# Designing an antibody Fv against a Eubacteriales Holliday junction resolvase

Target: MSINSKQKGKAGELELAKELAKYGYETRRSVQYNGKTEDSEADLVGLPGIHIECKRVEKLNIDDALEQADRDNKGKRDLPFYERVLPVVFHRKNRKKWKVTMYMEDFIELYREWSNGRG

Starting Fv, numbered sequentially along each chain: VH: QVQLVQSGGEVKKPGASVKVSCKASGYSFTSPFLSWVRQAPGQGLEWMGWIHTETGETKYAQKVQGRVSMTIDTHTSTANMELRSLRSDDTAVYYCAKRLIKLKKDGNNEEEAVWGQGTTVTVSS VL: DVVMTQSPLSLPVTLGQPASISCRSSQSLQNGNGNNFLSWFQQRPGQSPRRLIYKASTRDSGVPDRFSGSGSGTDFTLKISRVEAEDVGVYYCMQDHQSPVTFGGGTKVEIK

Computed backbone of the complex, before any changes:
């Protein structure tokens, strides 16, 4: 990974954090400095129940990104519902809105809760 | 060696409140969730909710939503469940339960569940 | 809510013989990775429940290998290969795939 790729990844994560703040979620980049942060593989921390993978790129392979997010989530998608953490890819191209990509099963879990609230 | 020890049984009148405590002792573990489950006389098991023992976050079963409060005292390693506005159908044995993961040197971790001994709550006039 | 239906409700058995308990869920308990969020509990007379099996087929630490779980999706089975006197009690299945946690009605195992 080149130094320019690391700088672009950092900038994309900070951009996403600013966007999430508009919705009332304070997030920050995961600290990679000491070994104690190894348990937090998300690109941002601060969105409960969601493992954030951030891709600020013009060309995205959705399957590869999701598989990376799932791997970095360390099996938490397979926990009982109350411990479960869902891997979600937040991604954006220049001049386009932020989008999320996630497994359909995980979306349906969120949809169930949302549809119950519309009651 | 990990144990969940609950407070003693209680007899209450309808409309009163009850507080059941659950004290954890033993080794540290990786799952921070503690659940409360109850069992009416001669009946099966009913989940009441969980508490995250580090953050205090809770989720309650709909049937008891609005009448239940779950808290944690980290200094004493004690979880508390308070059920308010008691009815006769709240008569039950109340259990706390927790998932335990034992880390092993070979990386093949073992999991088990631990339950408290139960607290009998009787609601009668 | 996910309804958990057990059968039989009562299971008289002879010591040393096998026992089999069925649990059916109203919705699939299997996620996209093939994990089934189904647990089996044993409650001996006068005691707290004890988990025997989680994720349909994985035994908890310290559970004898005469207990085995199988099944997937909506149909699950707990088997005791040779029943011992200490196996008397009520057995419950439970799902924690989706909120709320729900239990089966129980199967009472007793020695003839």
């Amino acid at each position: 990974m080149s130094i320019n790729s690391k700088q672009k990844g950092k900038a994309g994560e900070l951009e996403l954090a600013k966007e999430l703040a508009k919705y009332g979620y304070e997030t920050r980049r995961s600290v990679q400095y000491n070994g104690k942060t190894e348990d937090s593989e998300a690109d941002l921390v601060g969105l409960p129940g969601i493992h954030i993978e951030c891709k600020r790129v013009e060309k995205l392979n959705i399957d590869d990104a999701l598989e990376q997010a799932d791997r970095d989530n360390k099996g938490k998608r397979d926990l009982p519902f109350y411990e479960r953490v869902l891997p979600v890819v937040f991604h954006r191209k220049n001049r386009k809105k932020w989008k999320v990509t996630m497994y359909m099963e995980d979306f349906i879990e969120l949809y169930r809760e949302w549809s119950n609230g519309r009651g | 060696q990990v144990q969940l020890v609950q407070s003693g049984g209680e007899v209450k009148k309808p409309g009163a409140s009850v507080k059941v405590s659950c004290k954890a002792s033993g080794y540290s573990f990786t799952s921070p969730f503690l659940s409360w489950v109850r069992q009416a006389p001669g009946q099966g098991l009913e989940w009441m909710g969980w508490i995250h023992t580090e953050t205090g976050e809770t989720k309650y079963a709909q049937k008891v939503q609005g009448r239940v409060s779950m808290t944690i005292d980290t200094h004493t390693s004690t979880a508390n469940m308070e059920l308010r506005s008691l009815r006769s159908d709240d008569t039950a044995v109340y259990y706390c339960a927790k998932r335990l993961i034992k880390l092993k040197k070979d990386g093949n971790n073992e999991e088990e569940a631990v339950w408290g001994q139960g607290t009998t709550v009787t609601v009668s006039s | 809510d996910v309804v958990m239906t057990q059968s039989p409700l009562s299971l008289p058995v002879t010591l040393g013989q096998p026992a089999s308990i069925s649990c059916r869920s109203s919705q699939s308990l299997q996620n996209g990775n093939g994990n089934n969020f189904l647990s089996w509990f044993q409650q001996r007379p006068g005691q707290s429940p004890r988990r025997l099996i989680y994720k349909a087929s994985t035994r908890d630490s310290g559970v004898p290998d005469r207990f085995s779980g199988s099944g997937s999706g909506t149909d699950f089975t707990l088997k005791i290969s040779r029943v011992e006197a200490e196996d008397v009690g009520v057995y419950y299945c439970m799902q924690d795939h989706q909120s709320p946690v729900t239990f089966g009605g129980g199967t009472k195992v007793e020695i003839k």

All structures and outcomes here are computed, so experiments might tell a different story.

## Design 1: VL D96L

Is complex formation with the target predicted to be favoured or disfavoured by VL D96L? Disfavoured.

In CDR-L3, VL D96 rests against target P80 and F81 and shares a backbone-to-backbone hydrogen bond with F81. Leucine keeps that bond and the P80 contact, but no longer lies against F81. A hydrophobic side chain might seem a natural partner for these rings, and the small change in contacts does not settle why it fares worse. The starting design remains the running best.

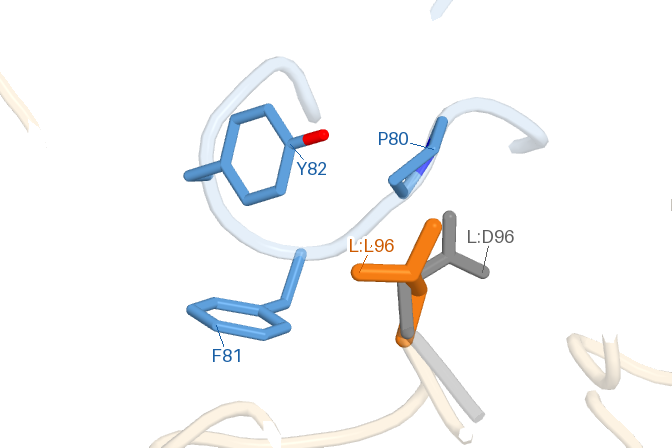
VL D96L beside target P80, F81 and Y82, with the old side chain in gray, the new one in orange and target residues in blue. Dashes in these pictures mark polar contacts in a single prediction; the text follows the consensus of the predictions, so the two can differ.

## Design 2: VL V101A

Would you expect VL V101A to loosen this binder's hold on the target? No, it is predicted to tighten it.

The CDR-L3 valine lies against target F81. Alanine instead meets target Y82 and hydrogen-bonds to it through its own backbone. Elsewhere, VH W47 gains contact with target Y82 and VH E111 with target P80, while VL Q98 loses its hydrogen bond to target R112. The smaller side chain may let this target loop settle further between the two chains. The replacement is carried forward.

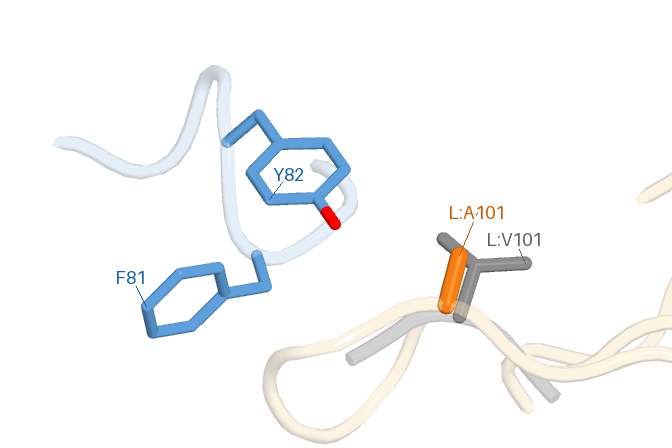
VL V101A with target F81 and Y82.

## Design 3: VH S31R and VL D96L

In which direction does the predicted affinity move with VH S31R and VL D96L together? Downward.

VH S31, in CDR-H1, hydrogen-bonds to target E83. Arginine lies along E83, bonds to its backbone and forms a salt bridge with target E38. VL L96 now touches both target P80 and F81 and adds a backbone hydrogen bond to target R84. However, VH W47, R99 and E111 lose close contact with target Y82, E83 and P80, respectively.

The leucine is already unfavourable alone, so the arginine cannot be singled out. Neither is kept.

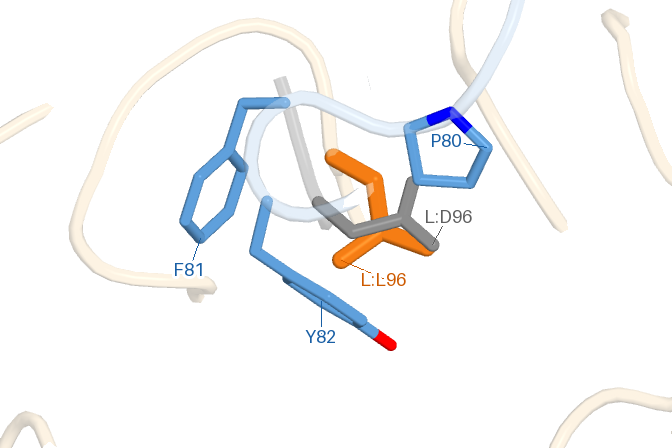
VL D96L with target P80, F81 and Y82.

## Design 4: VH I101D

I need a binder at least as good as the running best. Does the VH I101D variant clear that bar? Yes, it roughly matches it in the prediction.

The CDR-H3 isoleucine nestles against target L79 and E83, whereas aspartate finds no lasting partner. VH L103 also leaves target K76, and VH R99 moves off target P80. Meanwhile, VH W47 shifts from target Y82 to F81, and VL Q98 regains its bond to target R112. Either these changes offset each other or the isoleucine contributes little. A tie leaves the running best in place.

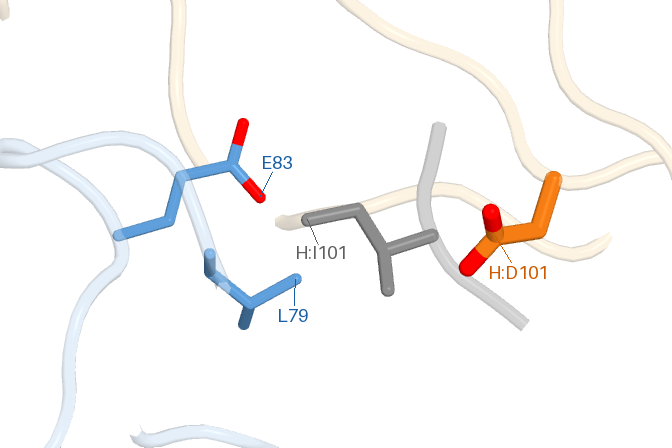
VH I101D with target L79 and E83.

## Design 5: VH R99L

Where is the VH R99L variant predicted to land relative to the running best? On par.

VH R99, in CDR-H3, leans on target P80 and E83 and makes a salt bridge with the latter. Leucine retains only the P80 contact, while VH W47 and E111 part from target Y82 and P80. The salt bridge therefore seems dispensable, perhaps because the cost of stripping water from its charges cancels much of their attraction. The running best keeps its arginine.

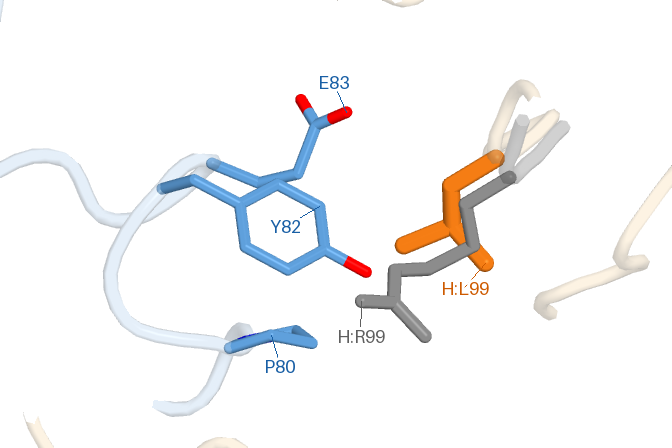
VH R99L with target P80, Y82 and E83.

## Design 6: VL H97N

Does the model favour or disfavour complex formation with VL H97N? Neither; formation is essentially unaffected.

The CDR-L3 histidine only grazes target F81, R84 and E105. Asparagine hydrogen-bonds to R84 through both its backbone and its side chain. Such bonds may simply replace ones with water, which would explain the lack of a net gain. The replacement is not carried forward.

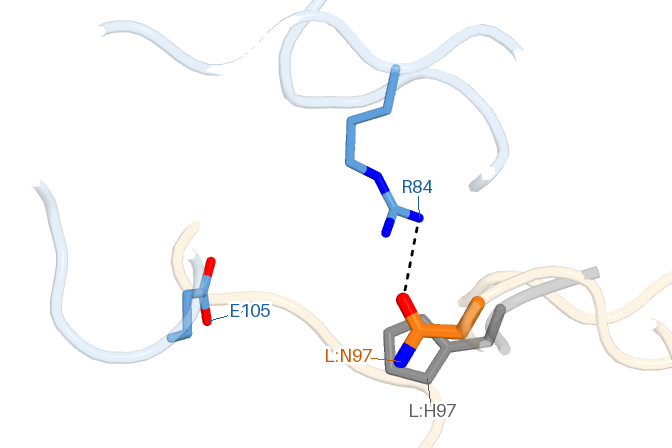
VL H97N with target R84 and E105.

## Design 7: VH F33N and VL G32S

Would you expect VH F33N together with VL G32S to weaken the hold on the target? No, the predicted hold is tighter.

In CDR-H1, VH F33 sits against target Y82 and E83. Asparagine gives up the Y82 contact but stays beside E83 and hydrogen-bonds to it, as an amide readily does with a carboxylate. In CDR-L1, VL G32 bonds to target E105 through its backbone. Serine preserves this, and its hydroxyl adds hydrogen bonds to target R77 and E105. VL S99 also gains one to target Y82.

Both small polar side chains appear to suit their charged neighbours, though the credit cannot be divided between them. Both join VL A101 in the running best.

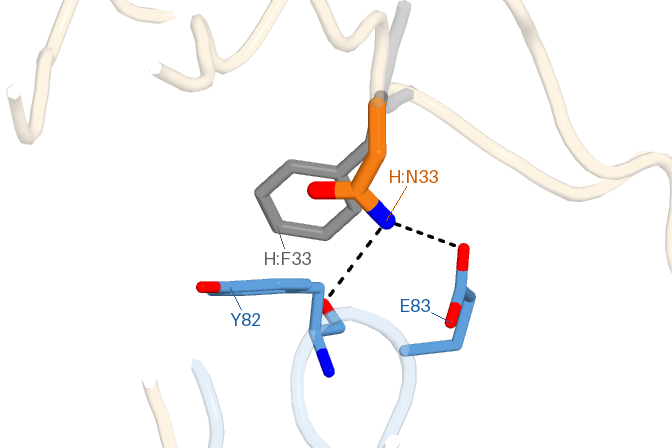
VH F33N with target Y82 and E83.

## Design 8: VL N31V and VL D96E

Which way does the computed affinity go with VL N31V and VL D96E? Sharply downward.

VL N31, in CDR-L1, hydrogen-bonds to target D78. Valine has no polar group to offer and merely brushes target D78 and R84. VL E96 reproduces the aspartate's contact with target P80 and its backbone bond to F81, and VH N109 newly meets target L79.

The lost D78 bond is the most visible suspect, but the longer side chain at VL 96 could also contribute. Both replacements are dropped.

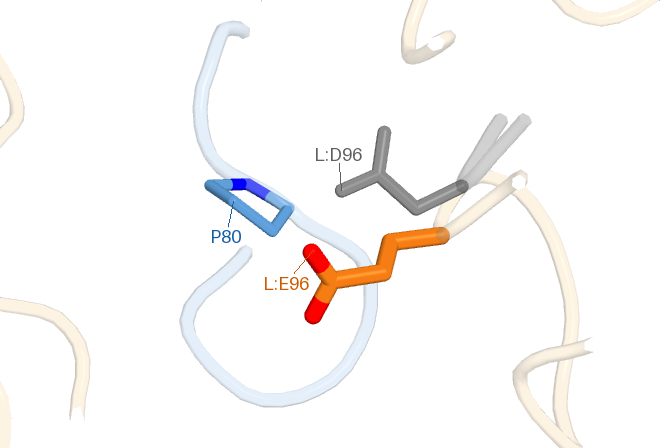
VL D96E with target P80.

## Design 9: VH S28T

If I need to at least equal the running best, does VH S28T qualify? Yes, it is predicted to be about as good.

Neither serine nor threonine at this CDR-H1 position makes a persistent contact with the target, so the extra methyl group presumably has little to act on. The running best is unchanged.

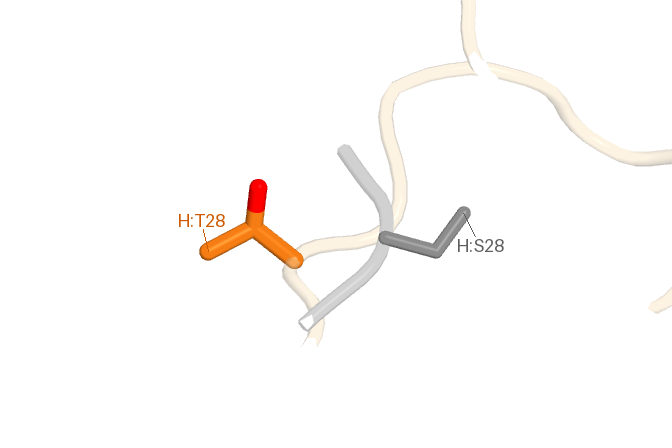
VH S28T, with no target residue close enough to be drawn.

## Design 10: VH E54L and VH L103F

Where does the variant with VH E54L and VH L103F land relative to the running best? Below it, by prediction.

VH E54, in CDR-H2, sits near the similarly charged target E38. Leucine removes that pairing without making a stable contact of its own. In CDR-H3, VH L103 touches target K76, and phenylalanine extends the contact to target E38 and L79. VL D96 also gains contact and a hydrogen bond with target Y82.

Against these gains, VH N109 loses its bond to the backbone of target K74, and VH W47 and E111 separate from target Y82 and P80. The larger ring may unsettle CDR-H3, but neither replacement is tested alone. Neither is retained.

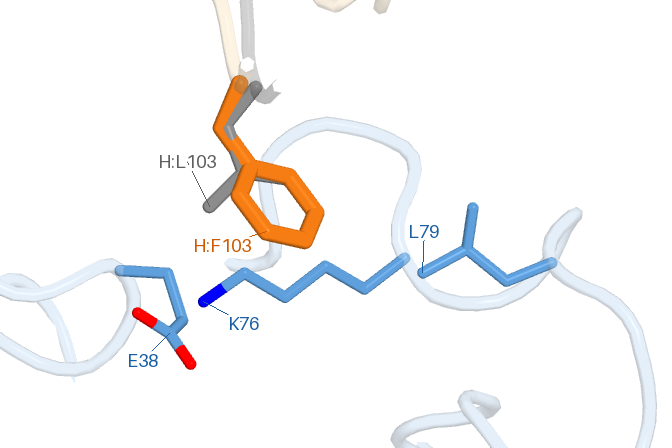
VH L103F with target E38, K76 and L79.

## Design 11: VL F37R and VL D96T

Is complex formation expected to be favoured or disfavoured by VL F37R with VL D96T? Strongly disfavoured.

The ring of VL F37, in CDR-L1, covers target D78, L79 and P80. Arginine leaves that stretch, bonding to the backbone of target R77 and forming a salt bridge with target E105, but pressing against the positive target R84. VL T96 keeps the contacts with target P80 and the F81 backbone, and adds ones with target Y82 and R84. VH R99, I101 and L103 lose their packing against target P80, L79 and K76, respectively.

Losing the ring and crowding like charges plausibly outweigh the new bonds, although the threonine may share responsibility. The pair is discarded.

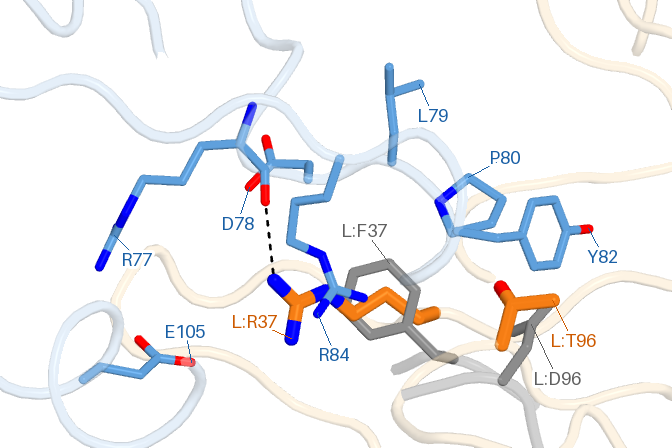
VL F37R and VL D96T with target R77, D78, L79, P80, Y82, R84 and E105.

## Design 12: VH R99L

Would you expect VH R99L to loosen the hold of the current running best? No, the modelled hold tightens.

As in design 5, leucine gives up the salt bridge with target E83 and stays against target P80. This time it also reaches target Y82, with no losses elsewhere.

The binder now carries VH N33 and VL S32. Replacing the bulky VH F33 may have opened access to Y82 while giving E83 another polar partner. A neutral replacement can thus become useful once its surroundings change, and VH L99 is carried forward.

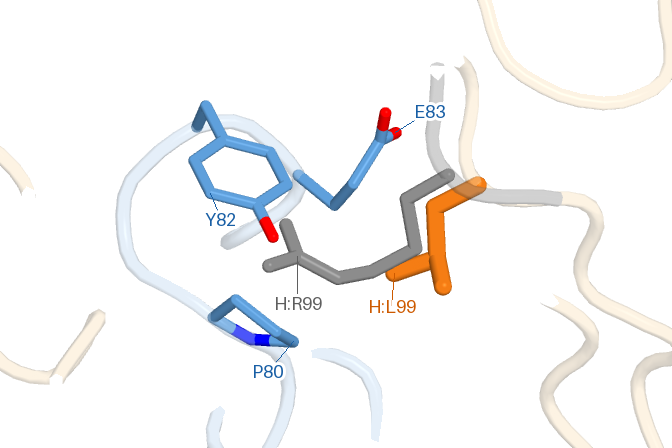
VH R99L with target P80, Y82 and E83.

## Design 13: VL S32R

In which direction does VL S32R move the predicted affinity? Downward.

Serine's hydroxyl bonds to target R77 and E105. Arginine loses these side-chain bonds but keeps the backbone bond to E105, lies against target Y103 and E105, and forms salt bridges with target D70 and D106. It also brings positive charge close to R77. The site seems to prefer a compact polar group to a long charged one, even with salt bridges available. Serine stays.

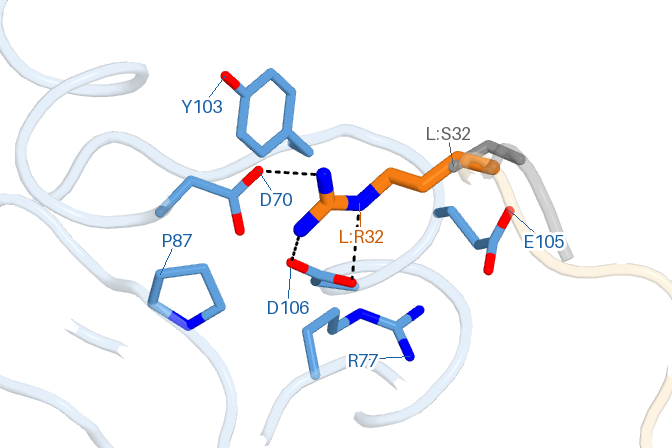
VL S32R with target D70, R77, P87, Y103, E105 and D106.

## Design 14: VL S32W and VL F37P

I need a binder no worse than the running best. Does the variant with VL S32W and VL F37P meet that standard? No, it is predicted to fall far short.

VL W32 rests against target R77 and E105 but makes none of serine's hydrogen bonds. VL P37 abandons target D78, L79 and P80 and only skims R84. The losses spread: VL N33 no longer sits snugly against target D78, VL K55 loses its bond to the D78 backbone, and VL H97 loses its backbone bond to target R84.

Bulk at one position and proline's backbone constraint at the other may distort CDR-L1, though their effects cannot be separated. Neither is kept.

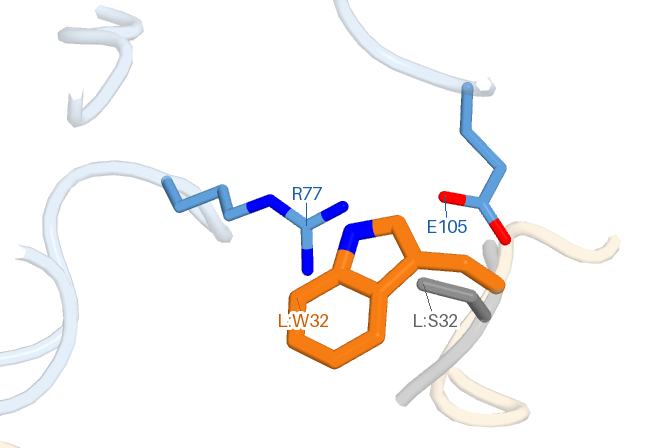
VL S32W with target R77 and E105.

## What the predictions favour

Design 12 is the best overall. It combines VH F33N, VH R99L, VL G32S and VL V101A, and its predicted binding is far better than the starting design's.

Final Fv: VH: QVQLVQSGGEVKKPGASVKVSCKASGYSFTSPNLSWVRQAPGQGLEWMGWIHTETGETKYAQKVQGRVSMTIDTHTSTANMELRSLRSDDTAVYYCAKLLIKLKKDGNNEEEAVWGQGTTVTVSS VL: DVVMTQSPLSLPVTLGQPASISCRSSQSLQNSNGNNFLSWFQQRPGQSPRRLIYKASTRDSGVPDRFSGSGSGTDFTLKISRVEAEDVGVYYCMQDHQSPATFGGGTKVEIK

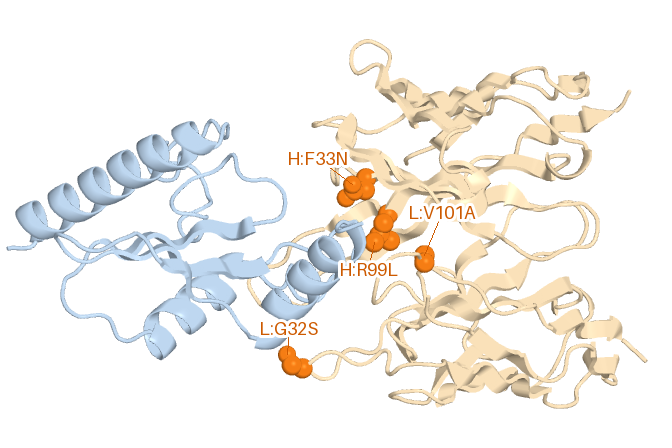
The whole final complex, with the target in pale blue, the binder in pale orange and the side chains that differ from the start as orange spheres.

The confidently modelled interface centres on the target loop from K74 to R84. At its edges, VL Q98 and VH K59 reach the helical target residues R112 and E113.

Around target L79 to Y82, the predictions favour well-fitted nonpolar side chains: aromatic VL F37 and VH W50, a small alanine at VL 101, and leucine at VH 99 once VH N33 and VL S32 are present. VL 96, whose backbone bonds to target F81, is best left as aspartate, since every design that replaces it fares worse.

For the target's charged residues, they favour short, neutral hydrogen-bonding groups. VL N31, N33 and N35 surround target D78, VL S32 bridges target R77 and E105, and VH S31 and N33 flank target E83. VH 28, VH 101 and VL 97 tolerate the replacements tried.

The predictions argue against bulky side chains at VL 32 and against positive charge beside target R77 or R84. They also caution against removing VL F37 or N31, although that evidence comes from paired replacements. Extra salt bridges are no reliable guide here: every design that gains one through a new arginine is predicted to bind less well.